# Mutating a nanobody against an archaeal DUF91 protein

The target is a DUF91 domain-containing protein from Archaea, or possibly one domain of it: MAERRYIVRYPHMGPEESRIWHKFLAMTSLRFIRIEYDVRVGTGFIPKWLEEEYKTKLELYNKGLISRKELELTEATIKSVSALTKLRIDAVGETEREIWIFEVKPRAGRSALGQLESYYFWFIRQRRPTKPVRLACVCYEVDPNLEPIFASKGIRIFKVPK

The starting binder is a nanobody (VHH) of 118 residues: QVQLVESGGGLVQAGGSLRLSCVVSGSISNISAAGWYRQAPGKQRELVAAILSSGRIYYVDSVKGRFTISKDNAKKTVYLQMNSLKPEDTADYFCNLRFGPNGEDSVWGQGTQVTVSS

Predicted structure:
Amino acid sequence: MAERRYIVRYPHMGPEESRIWHKFLAMTSLRFIRIEYDVRVGTGFIPKWLEEEYKTKLELYNKGLISRKELELTEATIKSVSALTKLRIDAVGETEREIWIFEVKPRAGRSALGQLESYYFWFIRQRRPTKPVRLACVCYEVDPNLEPIFASKGIRIFKVPK
Amino acid sequence: QVQLVESGGGLVQAGGSLRLSCVVSGSISNISAAGWYRQAPGKQRELVAAILSSGRIYYVDSVKGRFTISKDNAKKTVYLQMNSLKPEDTADYFCNLRFGPNGEDSVWGQGTQVTVSS
């Protein structure tokens, strides 16, 4: 029997992160009125080979050597790849008074710090929220070297038991 | 309603091959992309390969030429053939289906572990 298959699943997270998030939701005193998952922010990016393909196709189109339709296929590819490569926020929780951006990791460290700051930058600019935005990592443990840095930046650490 | 179930992961030596399968159960329409992502411990989940609704295929540079994404509409299955595997390919691999022109809606599978030993 795979007991782990009965744990509330958050499919945008791995199994361990889902367990952490489930425990957090069971323990937290935060009163969320809504939670969004897998929130995409940023502009995305395309690989160099696709960028070069576009430049070549645009030049050929401007010279009349390929159709408008052929250029449009490449443009559509770029739009799709850009969307696929956007940053992804694990969870965004809204309470009556504020909005929380969450990263879920077994151990809070340098990657969580970089992710949260990147998410904040784009979330503010793209969503233009009217409530204050808070940053948090939900984890089992925190890297001791990073703990003062999280605190100095106002990033909340929510620890859950293993 | 819609579920994705990945399979085909496992332990393999460097240079070896694995074929991942992602079986779609339930009904889905207006799929804009089907793809495979991977996540190594402590790292962000990253896109590996995708088939767009246009038929165009995308690969991240690190797997291009080694991995092949494909689909079988009759079996509702998306595949990832992984050849010439390297230790840095070690990760949990996740299937994803996206809906709508901007891919705002999606569904994920539970993941399948791939471990490549030297």

The site combines helices and a neighbouring strand and loop region. The target's helices offer nonpolar side chains such as W49, V81 and L84, alongside polar ones such as E53, T77 and S80. Its strands contribute the charged D38, R40 and R88, and its loops include P11, H12 and P47.

All structures and binding outcomes here are computational predictions, and none has been measured. Residues are numbered sequentially along each chain, without an antibody numbering scheme. Every mutation is in the binder, and each mutant is compared with the working design, the best so far. At first this is the starting nanobody, which the modelling cannot place on the target with confidence.

## 1. S54N

The binder's S54 lies in CDR2 and has no contacts to assign, since the starting pose is uncertain. With asparagine, predicted affinity is higher. The nanobody now adopts a defined pose, with N54 resting against the target's L73. The longer, amide-bearing side chain may reach a surface that serine cannot. S54N becomes the working design.

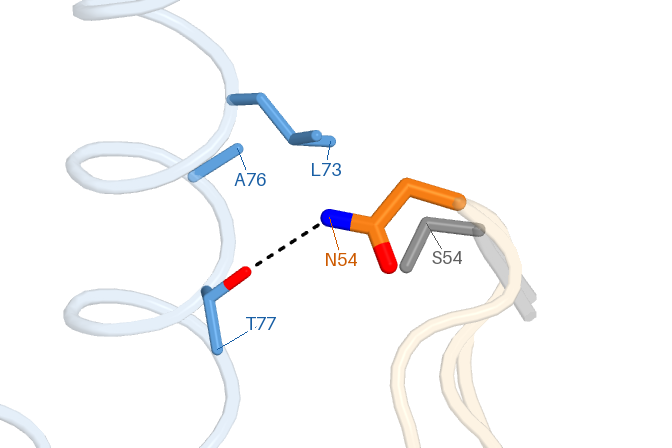
S54N near the target's L73, A76 and T77, with the old side chain in gray, the new one in orange and target residues in blue. Dashes in these pictures mark polar contacts in a single prediction; the text follows the consensus of the predictions, so the two can differ.

## 2. Y58F

Y58, also in CDR2, lies against the target's P47, W49 and V81. Removing its hydroxyl gives a lower predicted affinity. F58 touches only P47, and the binder's N54 loses the target's L73. The ring probably settles differently, giving up useful packing on W49 and V81. The working design keeps tyrosine.

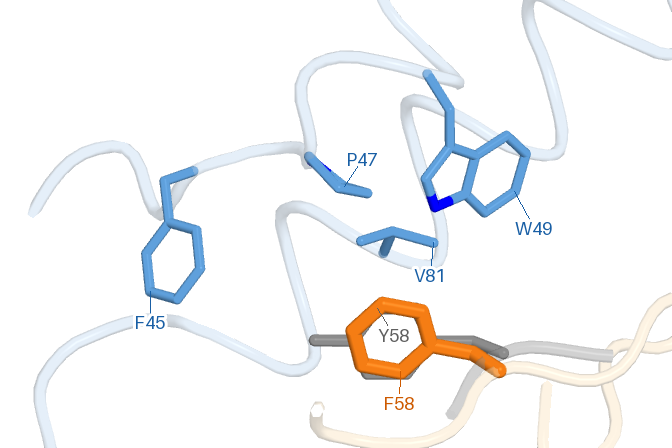
Y58F with the target's F45, P47, W49 and V81.

## 3. N54T

Threonine replaces the asparagine that touches the target's L73. Predicted affinity is much lower, and no reliable pose remains. Like the original serine, threonine is short and carries a hydroxyl, so it may lack the reach or the amide that suits this spot. N54 stays.

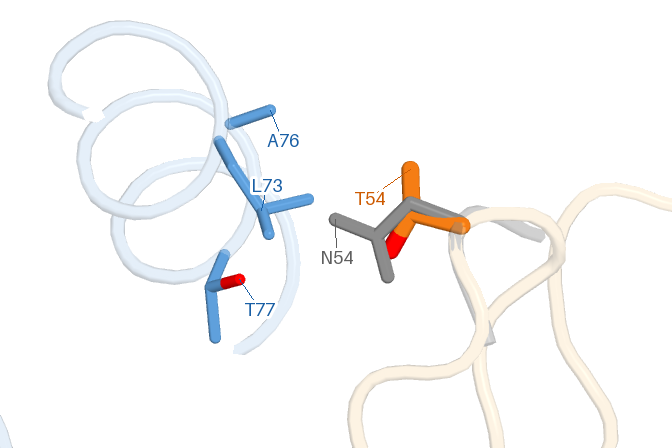
N54T overlaid on the earlier design's pose, near the target's L73, A76 and T77.

## 4. Y58N

This mutant swaps the tyrosine covering the target's P47, W49 and V81 for a small polar residue. The result is a far lower predicted affinity, with the binder's position left uncertain. An amide is probably a poor partner for this nonpolar patch, where it would shed water and gain little in return. The mutation is dropped.

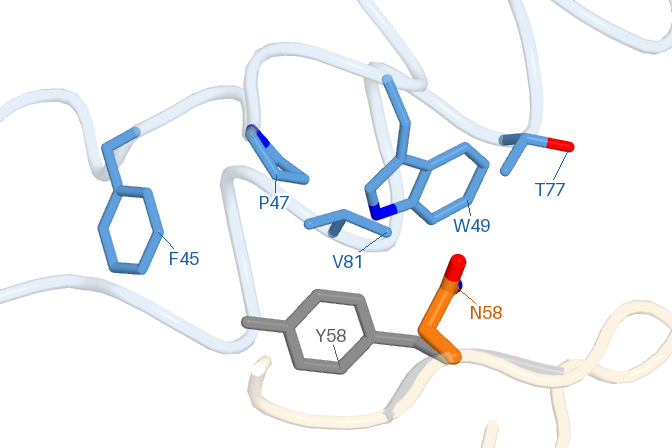
Y58N superimposed on the earlier pose, with the target's P47, W49 and V81.

## 5. N54Q

Glutamine lengthens the side chain next to the target's L73 by one methylene. Predicted affinity is about the same. Q54 touches the target's L73 and A76 and hydrogen-bonds to the A76 backbone, while the backbone of the binder's Q110 gains a hydrogen bond to the target's R9. Either amide seems to serve, and extra contacts need not bring an advantage. The working design retains N54.

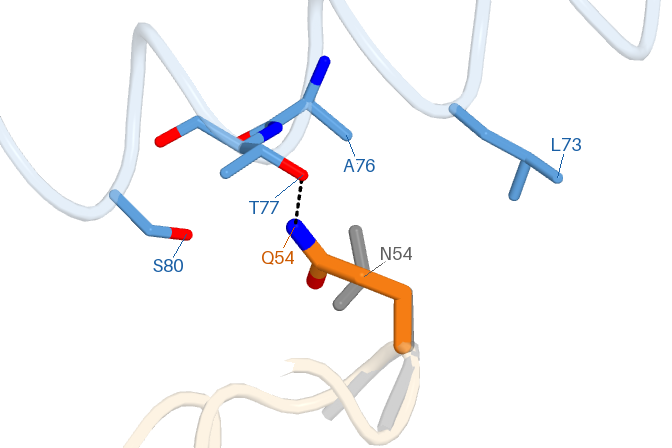
N54Q beside the target's L73, A76, T77 and S80.

## 6. A50V

A50, in CDR2, only grazes the target's L84. With valine in its place, predicted affinity is much lower and the complex has no dependable pose. So light a contact explains little, but the branched side chain may crowd L84 or neighbouring binder residues. Alanine is kept.

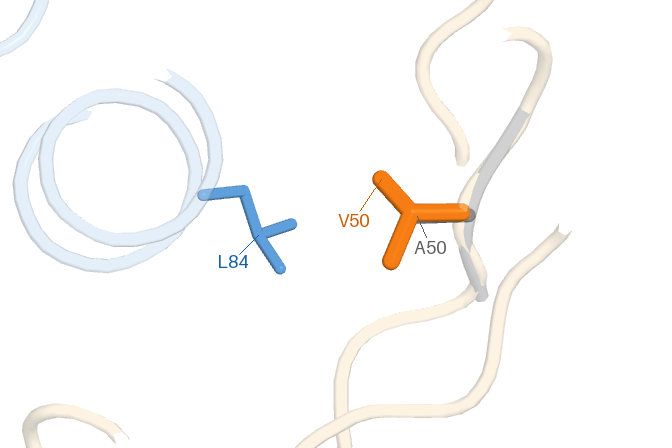
A50V placed on the earlier design's pose, next to the target's L84.

## 7. R56L

R56 of CDR2 forms a salt bridge with the target's E53, hydrogen-bonds to T77 and packs against L73 and T77. Leucine leaves predicted affinity far lower, and the binder can no longer be placed confidently. It could supply some packing, but it cannot pair with a carboxylate or a hydroxyl, which likely accounts for the loss. R56 remains.

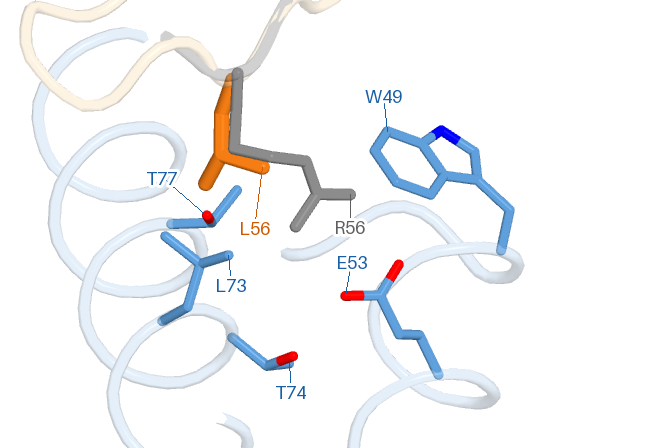
R56L overlaid on the earlier pose, with the target's E53, L73 and T77.

## 8. R98K

R98, in CDR3, packs against the target's R40 and L84, although R40 carries the same positive charge. Predicted affinity is much lower for the lysine mutant, which has no trustworthy pose. Charge is unchanged, so shape may be the cause: arginine's flat guanidinium group can lie against other side chains, even another arginine, in a way that lysine's amine cannot. The working design is unchanged.

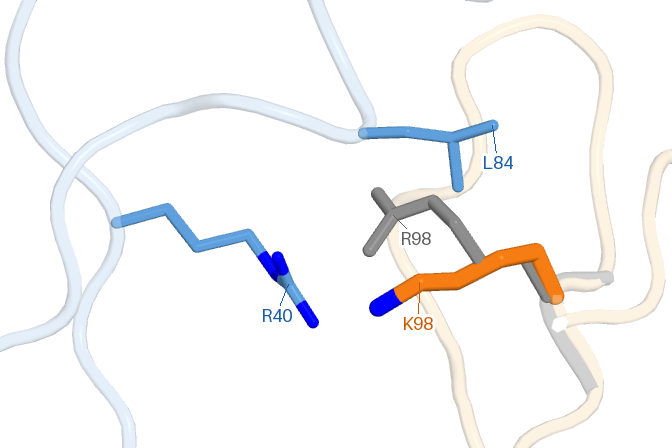
R98K laid over the earlier pose, beside the target's R40 and L84.

## 9. L52I

L52 of CDR2 rests on the target's helix at T77 and S80. Changing it to its isomer makes little difference to predicted affinity. I52 keeps S80 but loses T77, and the binder's framework residue Y37 picks up the target's R88. The position appears to accept either shape of medium-sized hydrocarbon. With no clear gain, leucine stays.

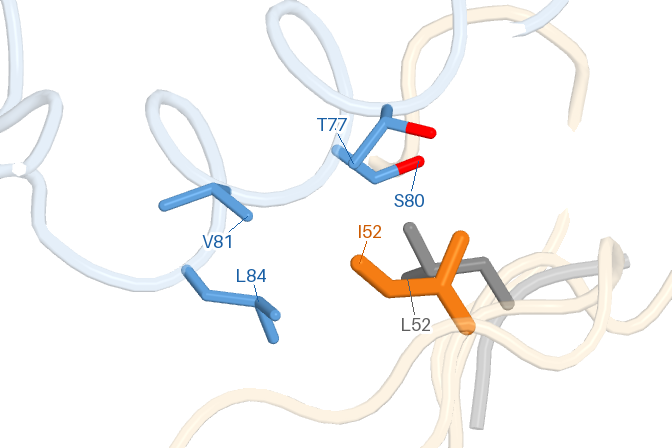
L52I with the target's T77, S80, V81 and L84.

## 10. L52N

The same leucine, on the target's T77 and S80, now becomes asparagine. This time predicted affinity is far lower, and no convincing pose emerges. Although T77 and S80 are polar, the binder seems to need nonpolar packing against them, which a similarly sized amide supplies poorly. The mutant is set aside.

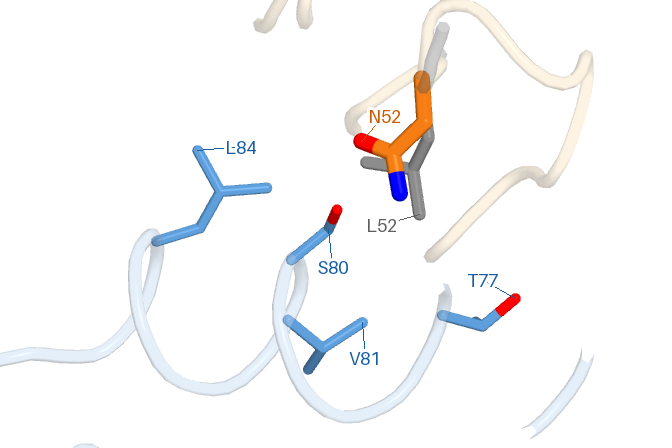
L52N superimposed on the earlier pose, near the target's T77, S80, V81 and L84.

## 11. G103L

G103, in CDR3, makes no consistent contact with the target. Leucine here gives a higher predicted affinity. L103 packs on the target's S80, A83 and L84, and its backbone hydrogen-bonds to R40. The binder's R98 also comes near the like-charged R88 of the target. Covering more of the helix probably outweighs any repulsion, and replacing glycine may steady the loop. The working design is now S54N + G103L.

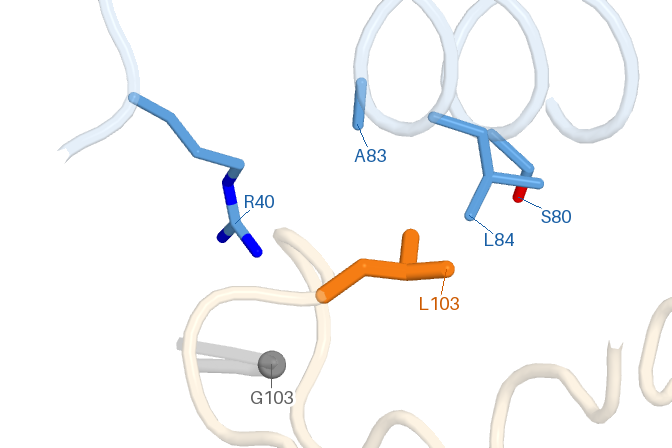
G103L with the target's R40, S80, A83 and L84.

## 12. L52K

Lysine puts a long, charged side chain where L52 meets the target's T77 and S80. Predicted affinity comes out much lower, and the pose becomes uncertain. Neither target residue offers a negative charge to compensate for burying an amine. Together with the asparagine result, this suggests that position 52 needs to be hydrophobic, and leucine is retained.

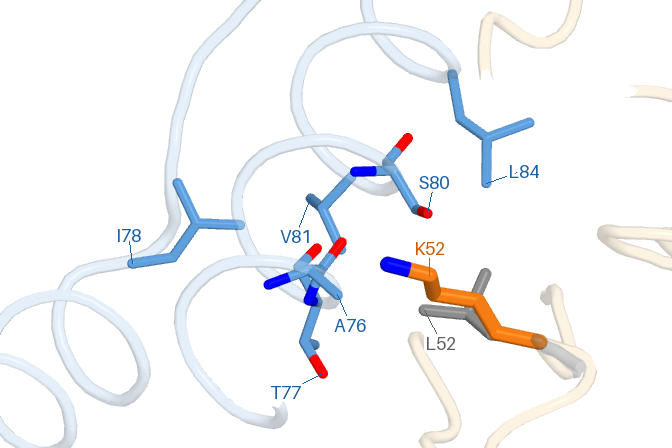
L52K placed on the earlier pose, with the target's T77, S80, V81 and L84.

## 13. R56K

In the working design, R56 pairs with the target's E53 and packs on T77. Lysine preserves the charge, yet predicted affinity is far lower, with no credible pose. Charge alone appears insufficient. Arginine's greater reach and broad hydrogen-bonding tip may let it engage E53 while lying along T77. The mutation is not carried forward.

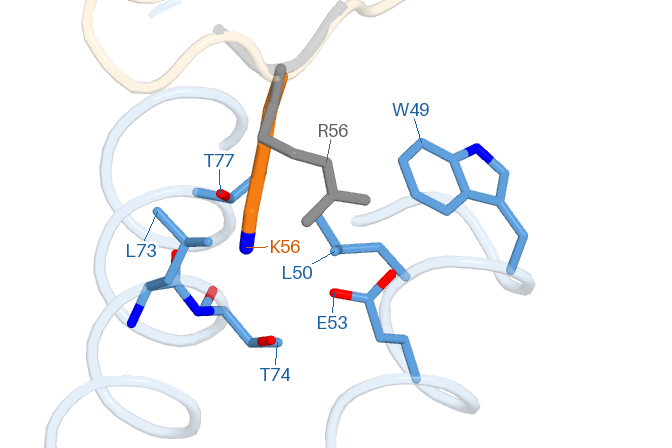
R56K overlaid on the earlier pose, near the target's W49, E53 and T77.

## 14. A50G

Glycine removes the methyl group with which A50 brushes the target's L84. Again predicted affinity is much lower, and the placement is unreliable. That faint contact hardly explains the size of the effect. Since both larger and smaller residues fare badly, alanine may fill a tight space that supports the binder's own structure. A50 stays.

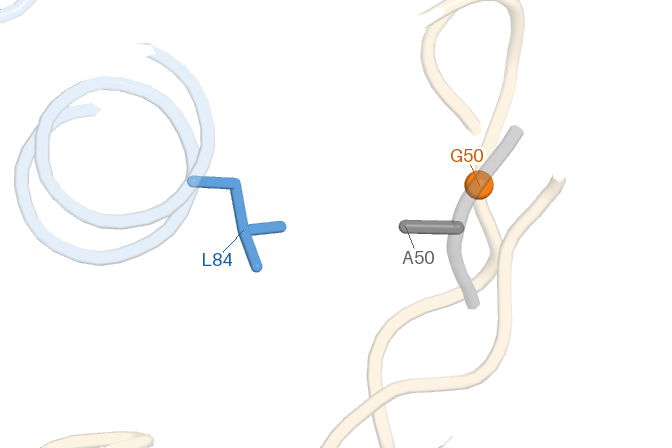
A50G next to the target's L84.

## 15. Y58V

Y58 currently touches the target's P47 and V81. With the smaller, branched valine, predicted affinity is much higher. V58 packs on the target's W49 and V81, the pair that phenylalanine failed to touch.

The wider interface shifts too. The binder's Y37 gains a hydrogen bond to the target's L84 backbone, its Q44 meets the target's Q115, and its L47 meets the target's T85. Meanwhile, the binder's A33 and N54 lose the target's L84 and L73 respectively, and its R45 loses a hydrogen bond to the target's M13 backbone. A compact nonpolar residue may let the nanobody seat differently and bring more framework into contact. S54N + Y58V + G103L becomes the working design.

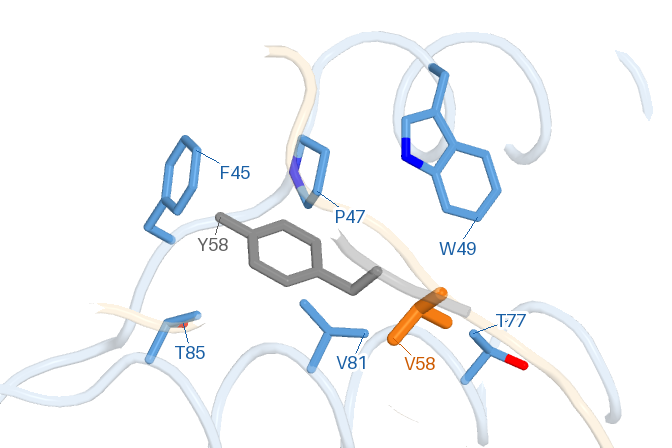
Y58V with the target's P47, W49, V81 and T85.

## 16. R98K

This mutation returns in the new background, where R98 packs on the target's L84 and sits near R40. Predicted affinity is lower, though less severely than before. The pose survives, K98 keeps the same neighbours, and the binder's Y37 gains the target's R88. These contacts do not explain the decline, but it is consistent with a preference for arginine's shape. R98 is kept.

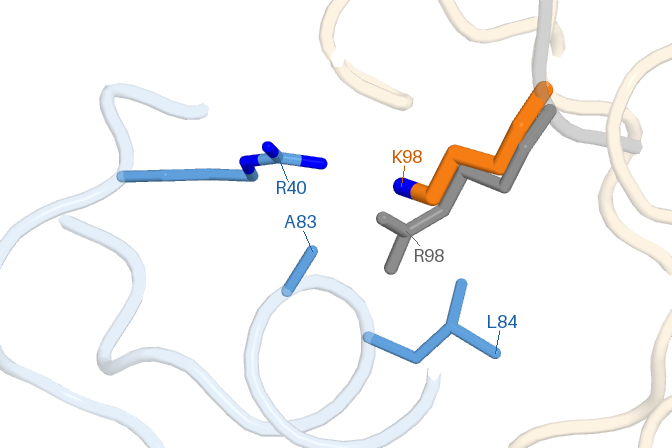
R98K with the target's R40, A83 and L84.

## 17. R56Y

Tyrosine replaces an arginine that forms a salt bridge with the target's E53 and both packs on and hydrogen-bonds to T77. The mutant has a lower predicted affinity. Y56 hydrogen-bonds to E53 and packs on the target's W49 and T77, while the binder's V58 gains the target's P47. A neutral hydrogen bond and added packing apparently fall short of arginine's combination of charge and reach, so R56 stays.

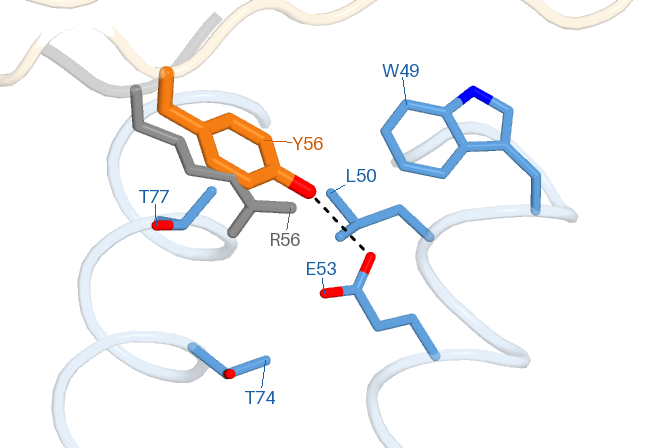
R56Y with the target's W49, E53 and T77.

## What this target wants from a binder

The best design is S54N + Y58V + G103L, with a confidently modelled interface and a predicted affinity much higher than the starting nanobody's.

Its sequence is: QVQLVESGGGLVQAGGSLRLSCVVSGSISNISAAGWYRQAPGKQRELVAAILSNGRIVYVDSVKGRFTISKDNAKKTVYLQMNSLKPEDTADYFCNLRFGPNLEDSVWGQGTQVTVSS

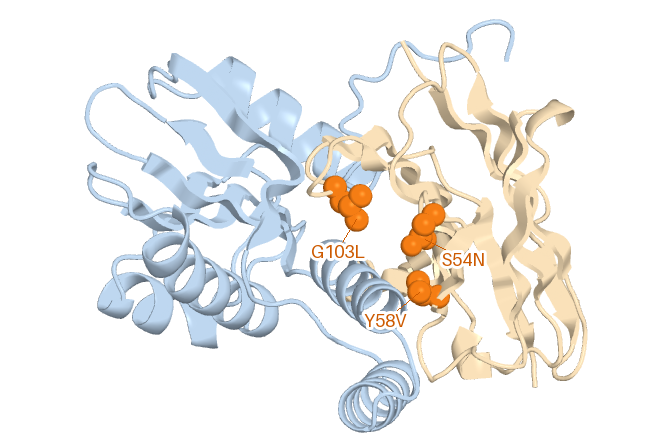
The whole final complex, with the target in pale blue, the binder in pale orange and the side chains that differ from the start as orange spheres.

The predictions favor nonpolar side chains along the target's helices: leucine or isoleucine at binder position 52 against S80, a compact valine at 58 against W49 and V81, and leucine at 103 against S80, A83 and L84. They favor arginine at 56, paired with the target's E53, and at 98, on the target's L84. Position 50 does best as alanine. An amide suits position 54, although that preference was tested only before its contact with the target's L73 disappeared.

The binder's framework also carries much of the modelled interface. Its Y37 and L47 meet the target's L84, its D61 and K64 meet the target's W49, and its R45 and W108 meet the target's P11, H12 and R88. In CDR3, the E104 backbone and S106 hydrogen-bond to the target's R40. None of these binder residues was mutated, so their individual importance is untested.

The predictions argue against asparagine or lysine at 52, asparagine or phenylalanine at 58, short hydroxyl side chains at 54, and a larger or smaller residue at 50. They also disfavor leucine or tyrosine at 56, and lysine in place of the arginine at either 56 or 98, even though it keeps the charge.